# Reading mutations in a nanobody against dephospho-CoA kinase

Target, dephospho-CoA kinase from Lactobacillaceae: MTVILGLTGGIASGKSTVSRYLNEFGFPVVDADIIAREVVEPGTIGLQQIIATFSEAVLKADGHLNRQYLGRIVFGQSKELAKLTKITAPLIRETITKRLQLLKEKKASLIVLDVPLMFETGYDKLTDVTLLVEIPKELQLQRLMRRDQLTYTAALARINTQWPLAKKRALADVVIDNSGTVAQTKQQMLDFLKQNHFV

Starting binder, a 120-residue nanobody: QVQLQESGGGLVQAGGSLRLSCAASGSIENIRRQGWYRQAPGKQRELLASITRKGLVYYADSVKDRFTISRDNAKNTVYLQINSLKPEDTAVYYCNSRGRDESGYGLEYWGQGTQVTVSS

Structure prediction before any mutation:
């Protein structure tokens, strides 16, 4: 029986540490961020629809989507962001669904569905179990400030645009603490895998 | 609305075992996870074990070698087998159910609790 494990975490939580560790065991990872990039690559219907909506000005000279330029168009502009989301969300959902089905047909024991905004988008409904990678808010602020070279106020504003960790924790089935060492994070994940006979 | 009814508690000597049961009734279709908590006098309620609808389990470190959670889907009942009981395990044991409604808000339900008393 195939289990779909939903992996999520707040901004700067270090979710990728857990995702990579799961992949090292040989569990396939369906990564929503990677798929979001793929559905708008040259030659896709997604890119064609973005061009039809936002003009060819969104393209780089090599034909790839100018993500930085499009980001400036839609960031802080709710109507423009809604136009972009209307194009990309169905394509992303379709691709995720097809890949999950293909992996089930290959009889994978565990499939990792990696979605940063899993609860906000409702992708948890596709999963059998959800894991939240969590760190304390103060550590989250520090890591985000360092990573993105943001002031405290700017980093706090970014964190506050997502659902609060308490709300996510209430919805998650398992919480992985990533405030300590990488080894401590990996051990928590390994314990879950052993308890459920995946390893 | 979900109703949870615990049973199986009681008085037991140290080293003994009990099997706690939690029967769920009502609108159970939105329940994703069920679990067992305990609360000793003067202490905070602590999670012991949980189980998802597909049978995936989690155990707190304090009990992972002594307690086993399981479910019977036909009876909508979750069990906690508690072995090698110590006087420190004396507490009220609570069944909990969690899920998500159609609007996306979290749902949480508690049973009334069943007393487990372990004599030395």
């Amino acid at each position: 029986m195939t289990v779909i494990l939903g992996l999520t975490g707040g901004i700067a939580s270090g979710k990728s540490t857990v995702s990579r560790y799961l992949n090292e065991f040989g569990f396939p990872v369906v990564d929503a961020d990677i798929i979001a990039r793929e559905v708008v690559e040259p030659g896709t219907i997604g890119l064609q629809q973005i061009i039809a909506t936002f003009s060819e000005a969104v393209l780089k000279a090599d034909g790839h989507l100018n993500r930085q330029y499009l980001g400036r168009i839609v960031f802080g502009q709710s109507k423009e962001l809604a136009k972009l989301t209307k194009i990309t969300a169905p394509l992303i959902r379709e691709t995720i669904t097809k890949r999950l089905q293909l992996l089930k047909e290959k009889k994978a024991s565990l499939i990792v569905l990696d979605v940063p905004l899993m609860f906000e988008t409702g992708y948890d409904k596709l999963t059998d179990v959800t894991l939240l990678v969590e760190i304390p808010k103060e550590l989250q602020l520090q890591r985000l400030m360092r990573r993105d070279q943001l002031t405290y106020t700017a980093a706090l504003a970014r964190i506050n645009t997502q659902w609060p960790l308490a709300k996510k924790r209430a919805l998650a089935d398992v919480v992985i603490d990533n405030s300590g060492t990488v080894a401590q994070t990996k051990q928590q994940m390994l314990d879950f895998l052993k308890q459920n006979h995946f390893v | 609305q979900v109703q949870l009814q615990e049973s199986g508690g009681g008085l037991v000597q140290a080293g003994g075992s009990l099997r706690l049961s939690c029967a769920a009734s009502g609108s159970i279709e939105n329940i994703r996870r069920q679990g067992w908590y305990r609360q000793a006098p003067g202490k905070q309620r602590e999670l012991l074990a949980s189980i998802t609808r597909k049978g995936l389990v989690y155990y707190a470190d304090s009990v992972k070698d002594r307690f086993t959670i399981s479910r019977d889907n036909a009876k909508n009942t979750v069990y906690l087998q508690i072995n090698s009981l110590k006087p420190e395990d004396t507490a009220v044991y609570y069944c909990n159910s969690r899920g998500r409604d159609e609007s996306g808000y979290g749902l949480e339900y508690w049973g009334q609790g069943t007393q487990v008393t372990v004599s030395s």

The site spans target helices (including D124, A170, L171 and F192), strands (V3, V129, V174) and loops (D128, D173, F198). Numbering is sequential along each chain, without an antibody scheme. Nothing here has been made or measured: every structure and outcome is computed.

Each candidate is compared with the template, the best design so far. Mutated residues belong to the binder, and the partners they touch belong to the target.

## 1. L56I and V57T

In CDR2, L56 packs against V3, V129, N196 and F198, while V57 rests on Q195 and hydrogen-bonds to N196 through its backbone. What do L56I and V57T do together?

Prediction: The candidate scores below the template. I56 trades N196 for F192, and T57 adds a hydrogen bond to N196 but leaves Q195. That bond may not repay the lost packing, though either mutation could be responsible.

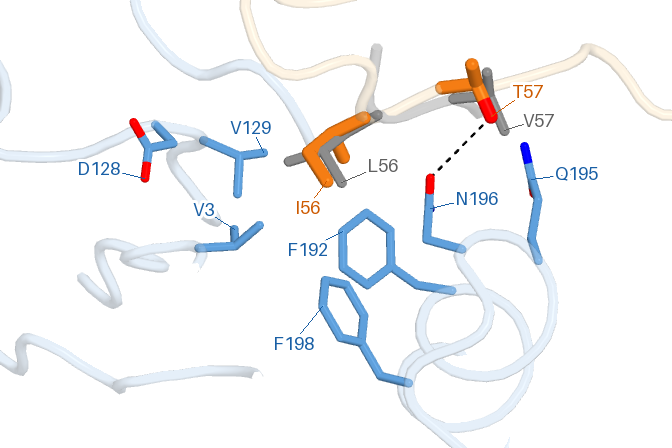
L56I and V57T near V3, V129, F192, Q195 and N196, with old side chains gray, new ones orange and target residues blue. Each close-up shows one of several predicted models, with close polar atoms joined by dashes; a bond that most other predictions lack is treated as absent in the text.

## 2. L56Q

L56 lies against V3, V129, N196 and F198. How does the polar glutamine of L56Q fare there?

Prediction: The effect is strongly negative, and no reliable binding pose emerges. This largely hydrophobic patch probably offers a buried amide too little in exchange for its water.

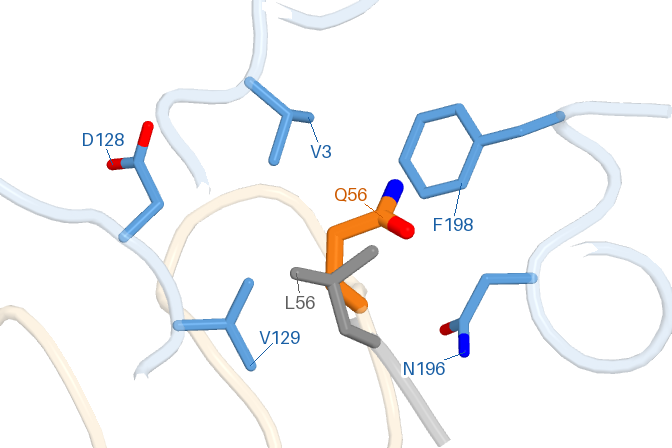
L56Q near V3, V129 and F198.

## 3. Y58K, Y59R and R98I

In CDR2, Y58 grazes Q195 and Y59 packs against it; R98 in CDR3 brushes A170. What follows from Y58K, Y59R and R98I?

Prediction: This combination scores below the template. K58 reaches V174 and I98 still brushes A170, but R59 and the binder's V57 no longer pack against Q195. Uncovering Q195 may be the cost.

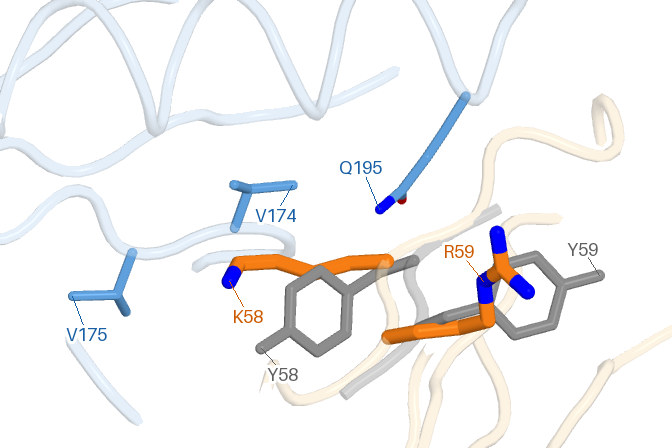
Y58K and Y59R near V174 and Q195.

## 4. R33W, V57A and G104M

R33 in CDR1 salt-bridges to D173 and hydrogen-bonds to the A172 backbone. V57 contacts Q195 and N196, and G104 in CDR3 has no steady partner. What happens with R33W, V57A and G104M?

Prediction: The candidate falls far below the template, with no dependable placement on the target. Tryptophan may crowd a polar spot and alanine may shed packing, but their effects cannot be separated.

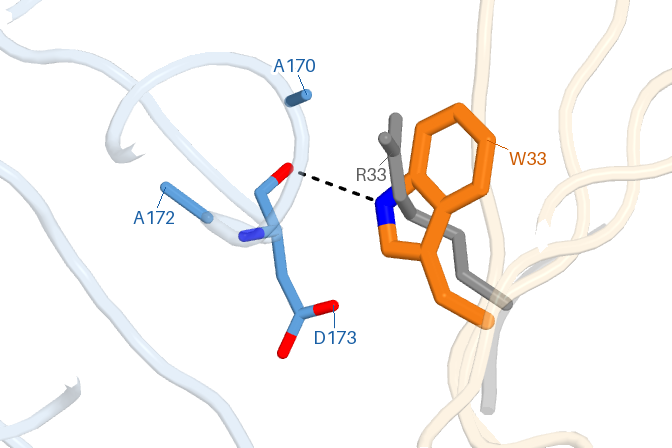
R33W near A172 and D173.

## 5. R33H

R33 engages D173 and the A172 backbone. What is the effect of R33H alone?

Prediction: It is negative. H33 still packs against D173 but forms neither the salt bridge nor the hydrogen bond, while the binder's L56 gains F192. The position probably needs a polar bond as well as contact.

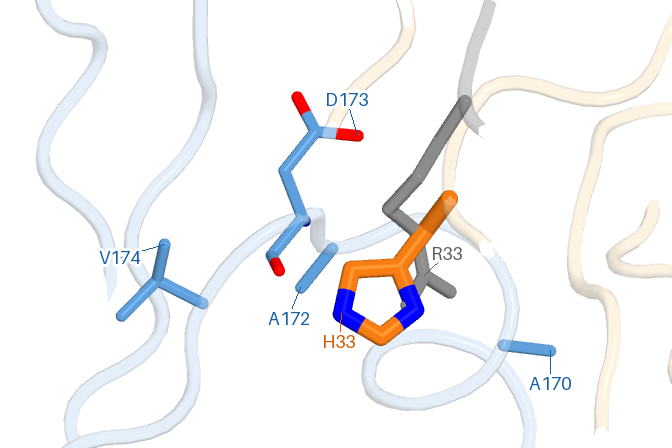
R33H near A172 and D173.

## 6. V57Y and Y59V

V57 and Y59 both lie on Q195, and the V57 backbone bonds to N196. How does exchanging them, V57Y with Y59V, turn out?

Prediction: The swap scores far below the template and yields no trustworthy pose. A ring at 57 may disturb the backbone pairing, and valine at 59 may be too short.

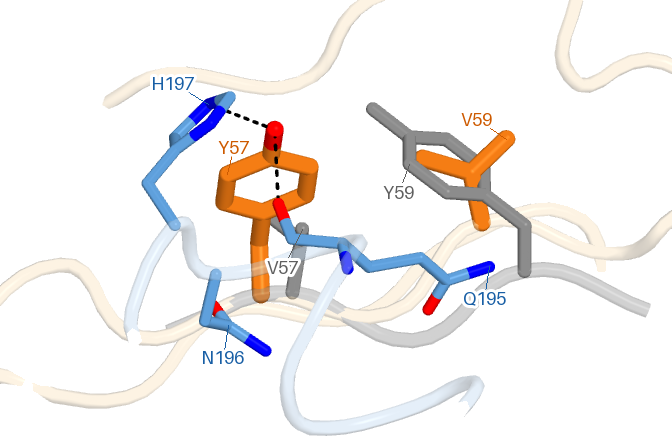
V57Y and Y59V near Q195 and N196.

## 7. G106D

G106 in CDR3 just reaches L171. What does G106D bring?

Prediction: The effect is negative. D106 only skims A170 and L171, and the binder's V57 loses its packing on Q195. A carboxylate is probably a poor match for these nonpolar neighbors.

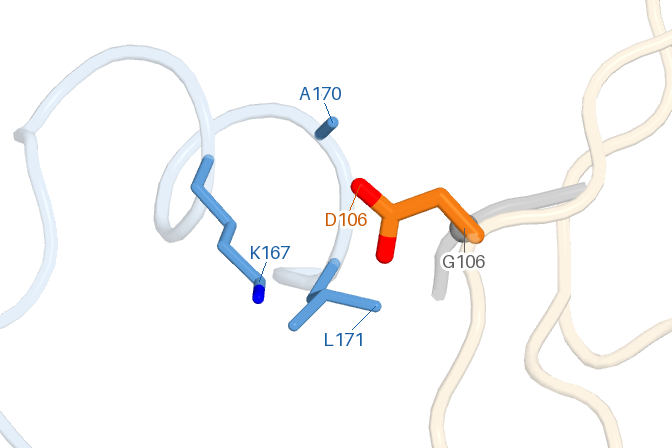
G106D near A170 and L171.

## 8. T52E

T52 in CDR2 lightly touches D128 and V129. Where does T52E rank?

Prediction: It scores far below the template, and the complex cannot be placed with confidence. Glutamate likely meets repulsion from the target's D128 and nearby D173.

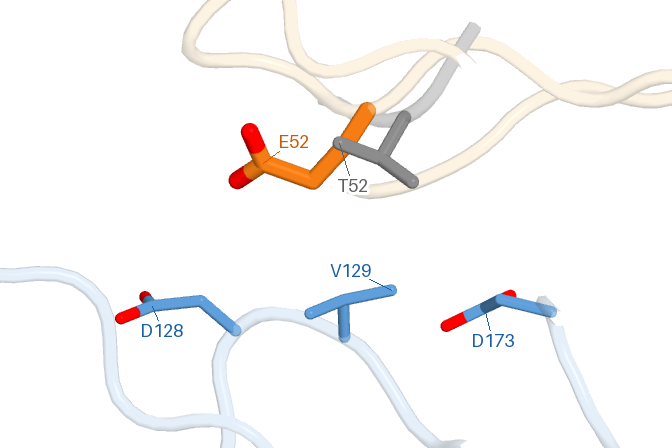
T52E near D128, V129 and D173.

## 9. G55N, L56F and Y59F

G55 grazes N196, L56 covers the patch around V3, V129 and F198, and Y59 rests on Q195. What comes of G55N, L56F and Y59F?

Prediction: The effect is strongly negative. All three positions keep their partners, and the binder's T52 gains D173, so the contacts do not explain the drop. Strain from replacing glycine or fitting a ring at 56 is possible.

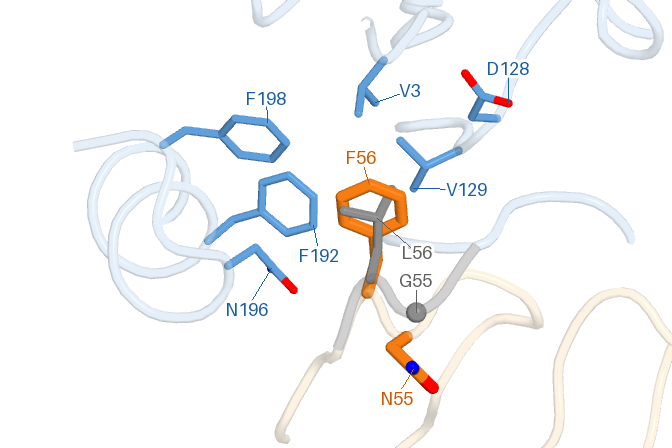
G55N and L56F near V3, V129, N196 and F198.

## 10. L56I and S103E

L56 packs against V3, V129, N196 and F198, whereas S103 in CDR3 has no lasting contact. How do L56I and S103E compare with the template?

Prediction: The pair scores above it, and both mutations enter the new template. I56 again trades N196 for F192, a more hydrophobic partner, while E103 has no steady contact. Neither mutation is isolated, but the result casts suspicion on V57T in candidate 1.

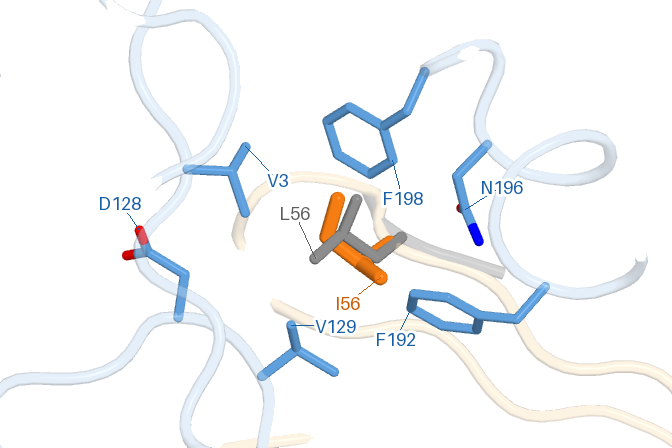
L56I near V3, V129, F192 and F198.

## 11. S50A, R100F and E102Q

S50 in CDR2 brushes D173. In CDR3, R100 salt-bridges to D124, hydrogen-bonds to the F119 backbone and packs against L171, while E102 grazes K125. What do S50A, R100F and E102Q do?

Prediction: The candidate lands far below the template. A50 changes little, Q102 loses touch, and F100 packs against K125 instead. The binder's R32 also loses a hydrogen bond to the D124 backbone. Losing the R100 bonds is the likeliest cause, despite small gains elsewhere.

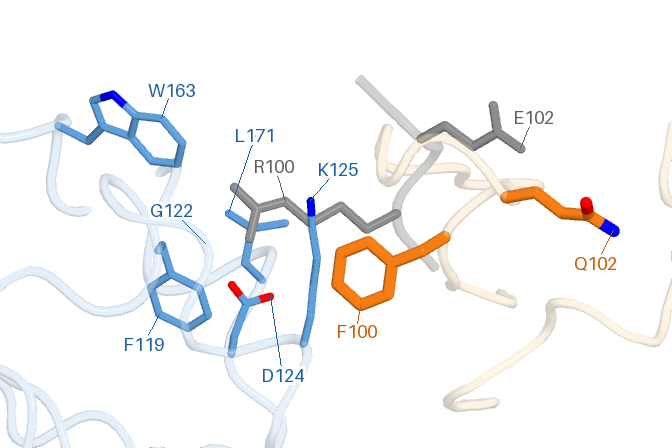
R100F and E102Q near F119, D124, K125 and L171.

## 12. K54T and Y58W

K54 in CDR2 salt-bridges to D128 and hydrogen-bonds to the T2 backbone; Y58 now packs against V174. What is the effect of K54T with Y58W?

Prediction: Together they score below the template. W58 keeps V174, and T54 touches D128 but makes neither of lysine's bonds. The missing charge and reach probably matter most.

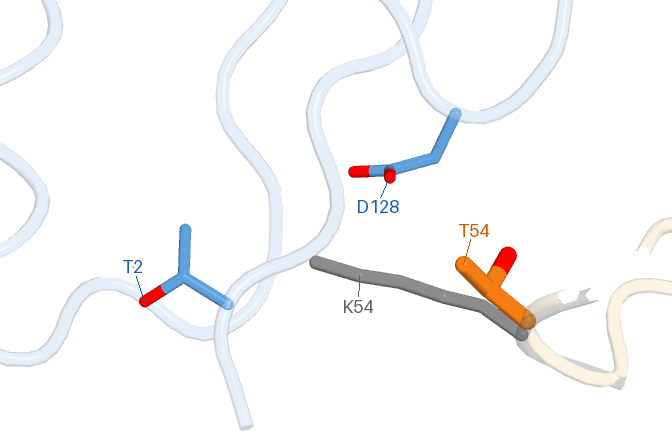
K54T near T2 and D128.

## 13. G55L, R98K and R100E

G55 skims N196, R98 now hydrogen-bonds to the A170 backbone, and R100 engages F119, D124 and L171. How do G55L, R98K and R100E fare?

Prediction: Their effect is strongly negative. L55 and K98 keep the old contacts. E100 pairs with K125 but sits near the like-charged D124, and the binder's R32 and R33 lose bonds to T127, D173 and A172. The charge reversal may unsettle CDR1 as well as CDR3.

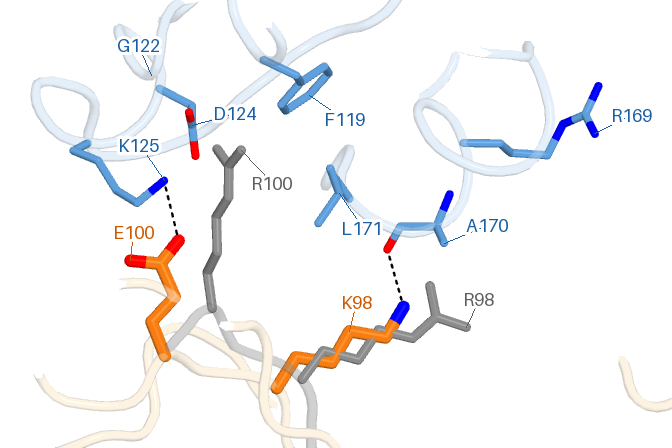
R98K and R100E near F119, D124, K125 and A170.

## 14. G106A

G106 makes only glancing contact with L171. What does the added methyl of G106A do?

Prediction: The effect is positive, and G106A joins the template. A106 packs against A170 and L171, although the binder's R98 loses its bond to A170. A small nonpolar group seems to suit this surface where aspartate does not.

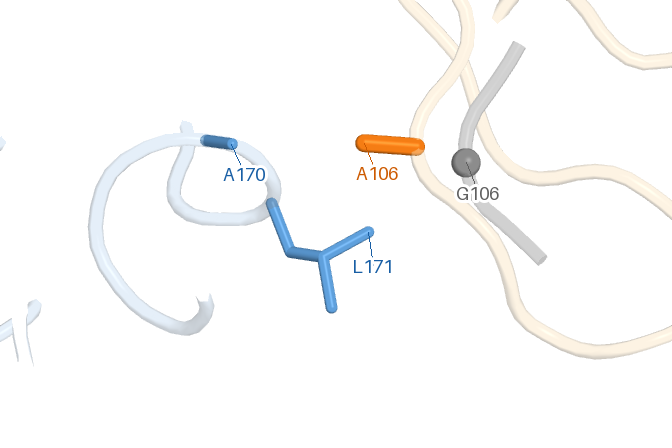
G106A near A170 and L171.

## 15. K54V and V57T

K54 salt-bridges to D128, and V57 contacts Q195 and N196. What results from K54V and V57T?

Prediction: The candidate scores far below the template. V54 keeps only packing on D128, and T57 again exchanges Q195 for an extra hydrogen bond to N196. The binder's R32 stops packing against D173. The changes echo candidates 1 and 12, so both may contribute.

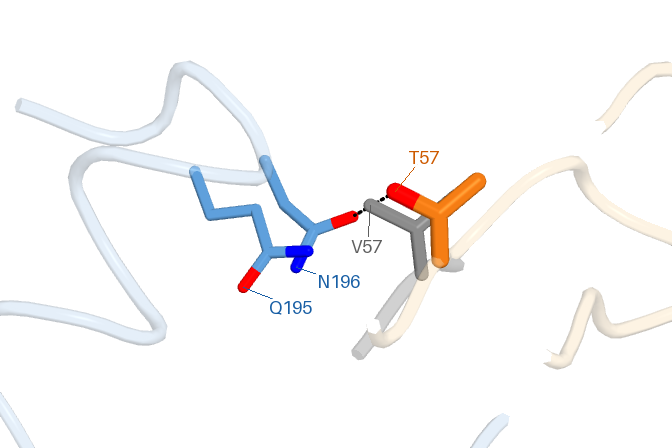
V57T near Q195 and N196.

## 16. T52V, Y58Q and Y105D

T52 now packs against V129, Y58 grazes Q195, and Y105 in CDR3 has no steady partner. Where do T52V, Y58Q and Y105D leave the design?

Prediction: It scores above the template, and all three carry forward. V52 packs against V129 and D173, Q58 meets V174, and D105 has no steady contact. The binder's R53 gains a salt bridge to D128 and K54 a bond to the T2 backbone, while R33 loses its salt bridge to D173. CDR2 may sit more snugly, but no single mutation can take the credit.

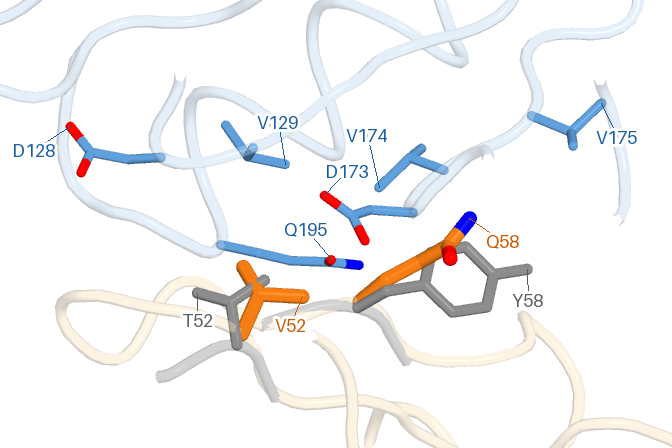
T52V and Y58Q near V129, D173 and V174.

## 17. R33N

R33 now packs against D173 and hydrogen-bonds to its backbone. How does R33N compare?

Prediction: The effect is roughly neutral, and the template keeps R33. N33 hydrogen-bonds to D173, which histidine did not do in the earlier template. With the salt bridge already gone, a neutral donor may suffice.

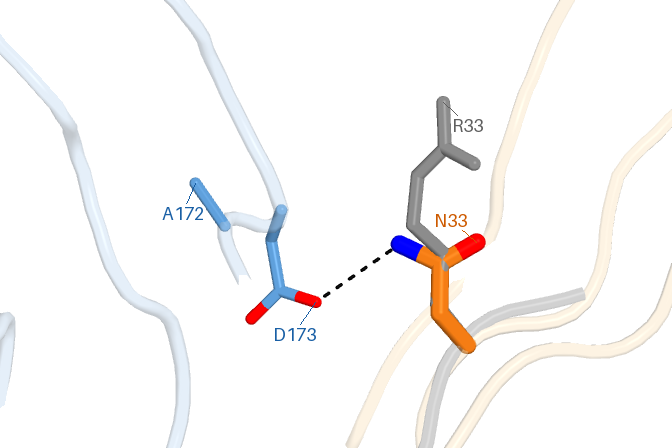
R33N near A172 and D173.

## 18. R100W

R100 bonds to D124 and the F119 backbone and packs against L171. What happens with R100W?

Prediction: It scores far below the template. W100 packs against K125 instead, and the binder's R33 loses D173. This lone mutation supports the inference from candidates 11 and 13 that arginine's charge and hydrogen bonding matter here.

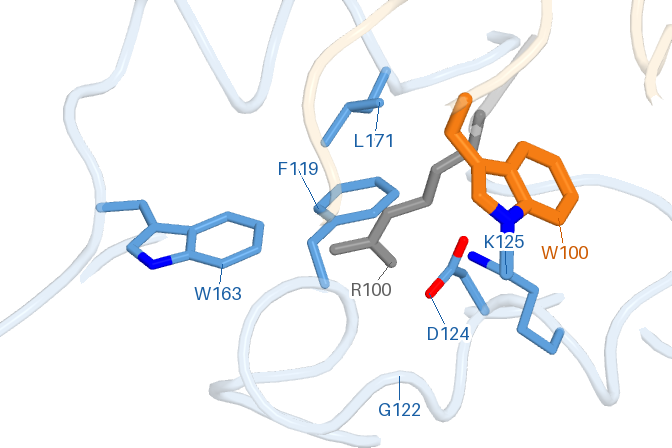
R100W near F119, D124, K125 and L171.

## What this target wants

The best design is candidate 16: QVQLQESGGGLVQAGGSLRLSCAASGSIENIRRQGWYRQAPGKQRELLASIVRKGIVQYADSVKDRFTISRDNAKNTVYLQINSLKPEDTAVYYCNSRGRDEEGDALEYWGQGTQVTVSS

It carries T52V, L56I, Y58Q, S103E, Y105D and G106A, and scores far above the start, with a confidently predicted interface.

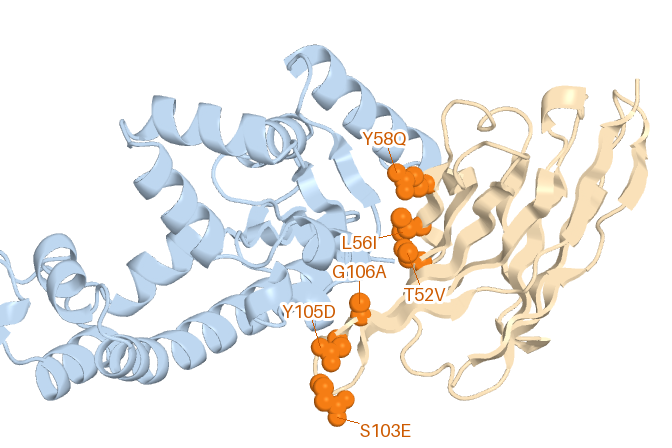
The final complex, with the target pale blue, the binder pale orange and side chains that differ from the start as orange spheres.

The predictions favor positive binder side chains facing the target's aspartates: R100 at D124, K54 and R53 at D128, and R32 at D173. R100 has the firmest support, while R32 and R53 are never varied. Binder position 33 appears to need a polar bond near D173, from arginine or, in the final template, asparagine.

They also favor modest nonpolar side chains: I56 against the target's V3, V129, F192 and F198, V52 against V129, and A106 against A170 and L171. Of these, only G106A is tested alone. V57, whose backbone bonds to the target's N196, and G55 are best left in place, though the evidence comes from combined mutations. E103 and D105 make no steady contact, so their contribution is unclear.

The predictions argue against acidic side chains at binder positions 52, 100 and 106, glutamine at 56, aromatics at 100, and short neutral replacements for K54.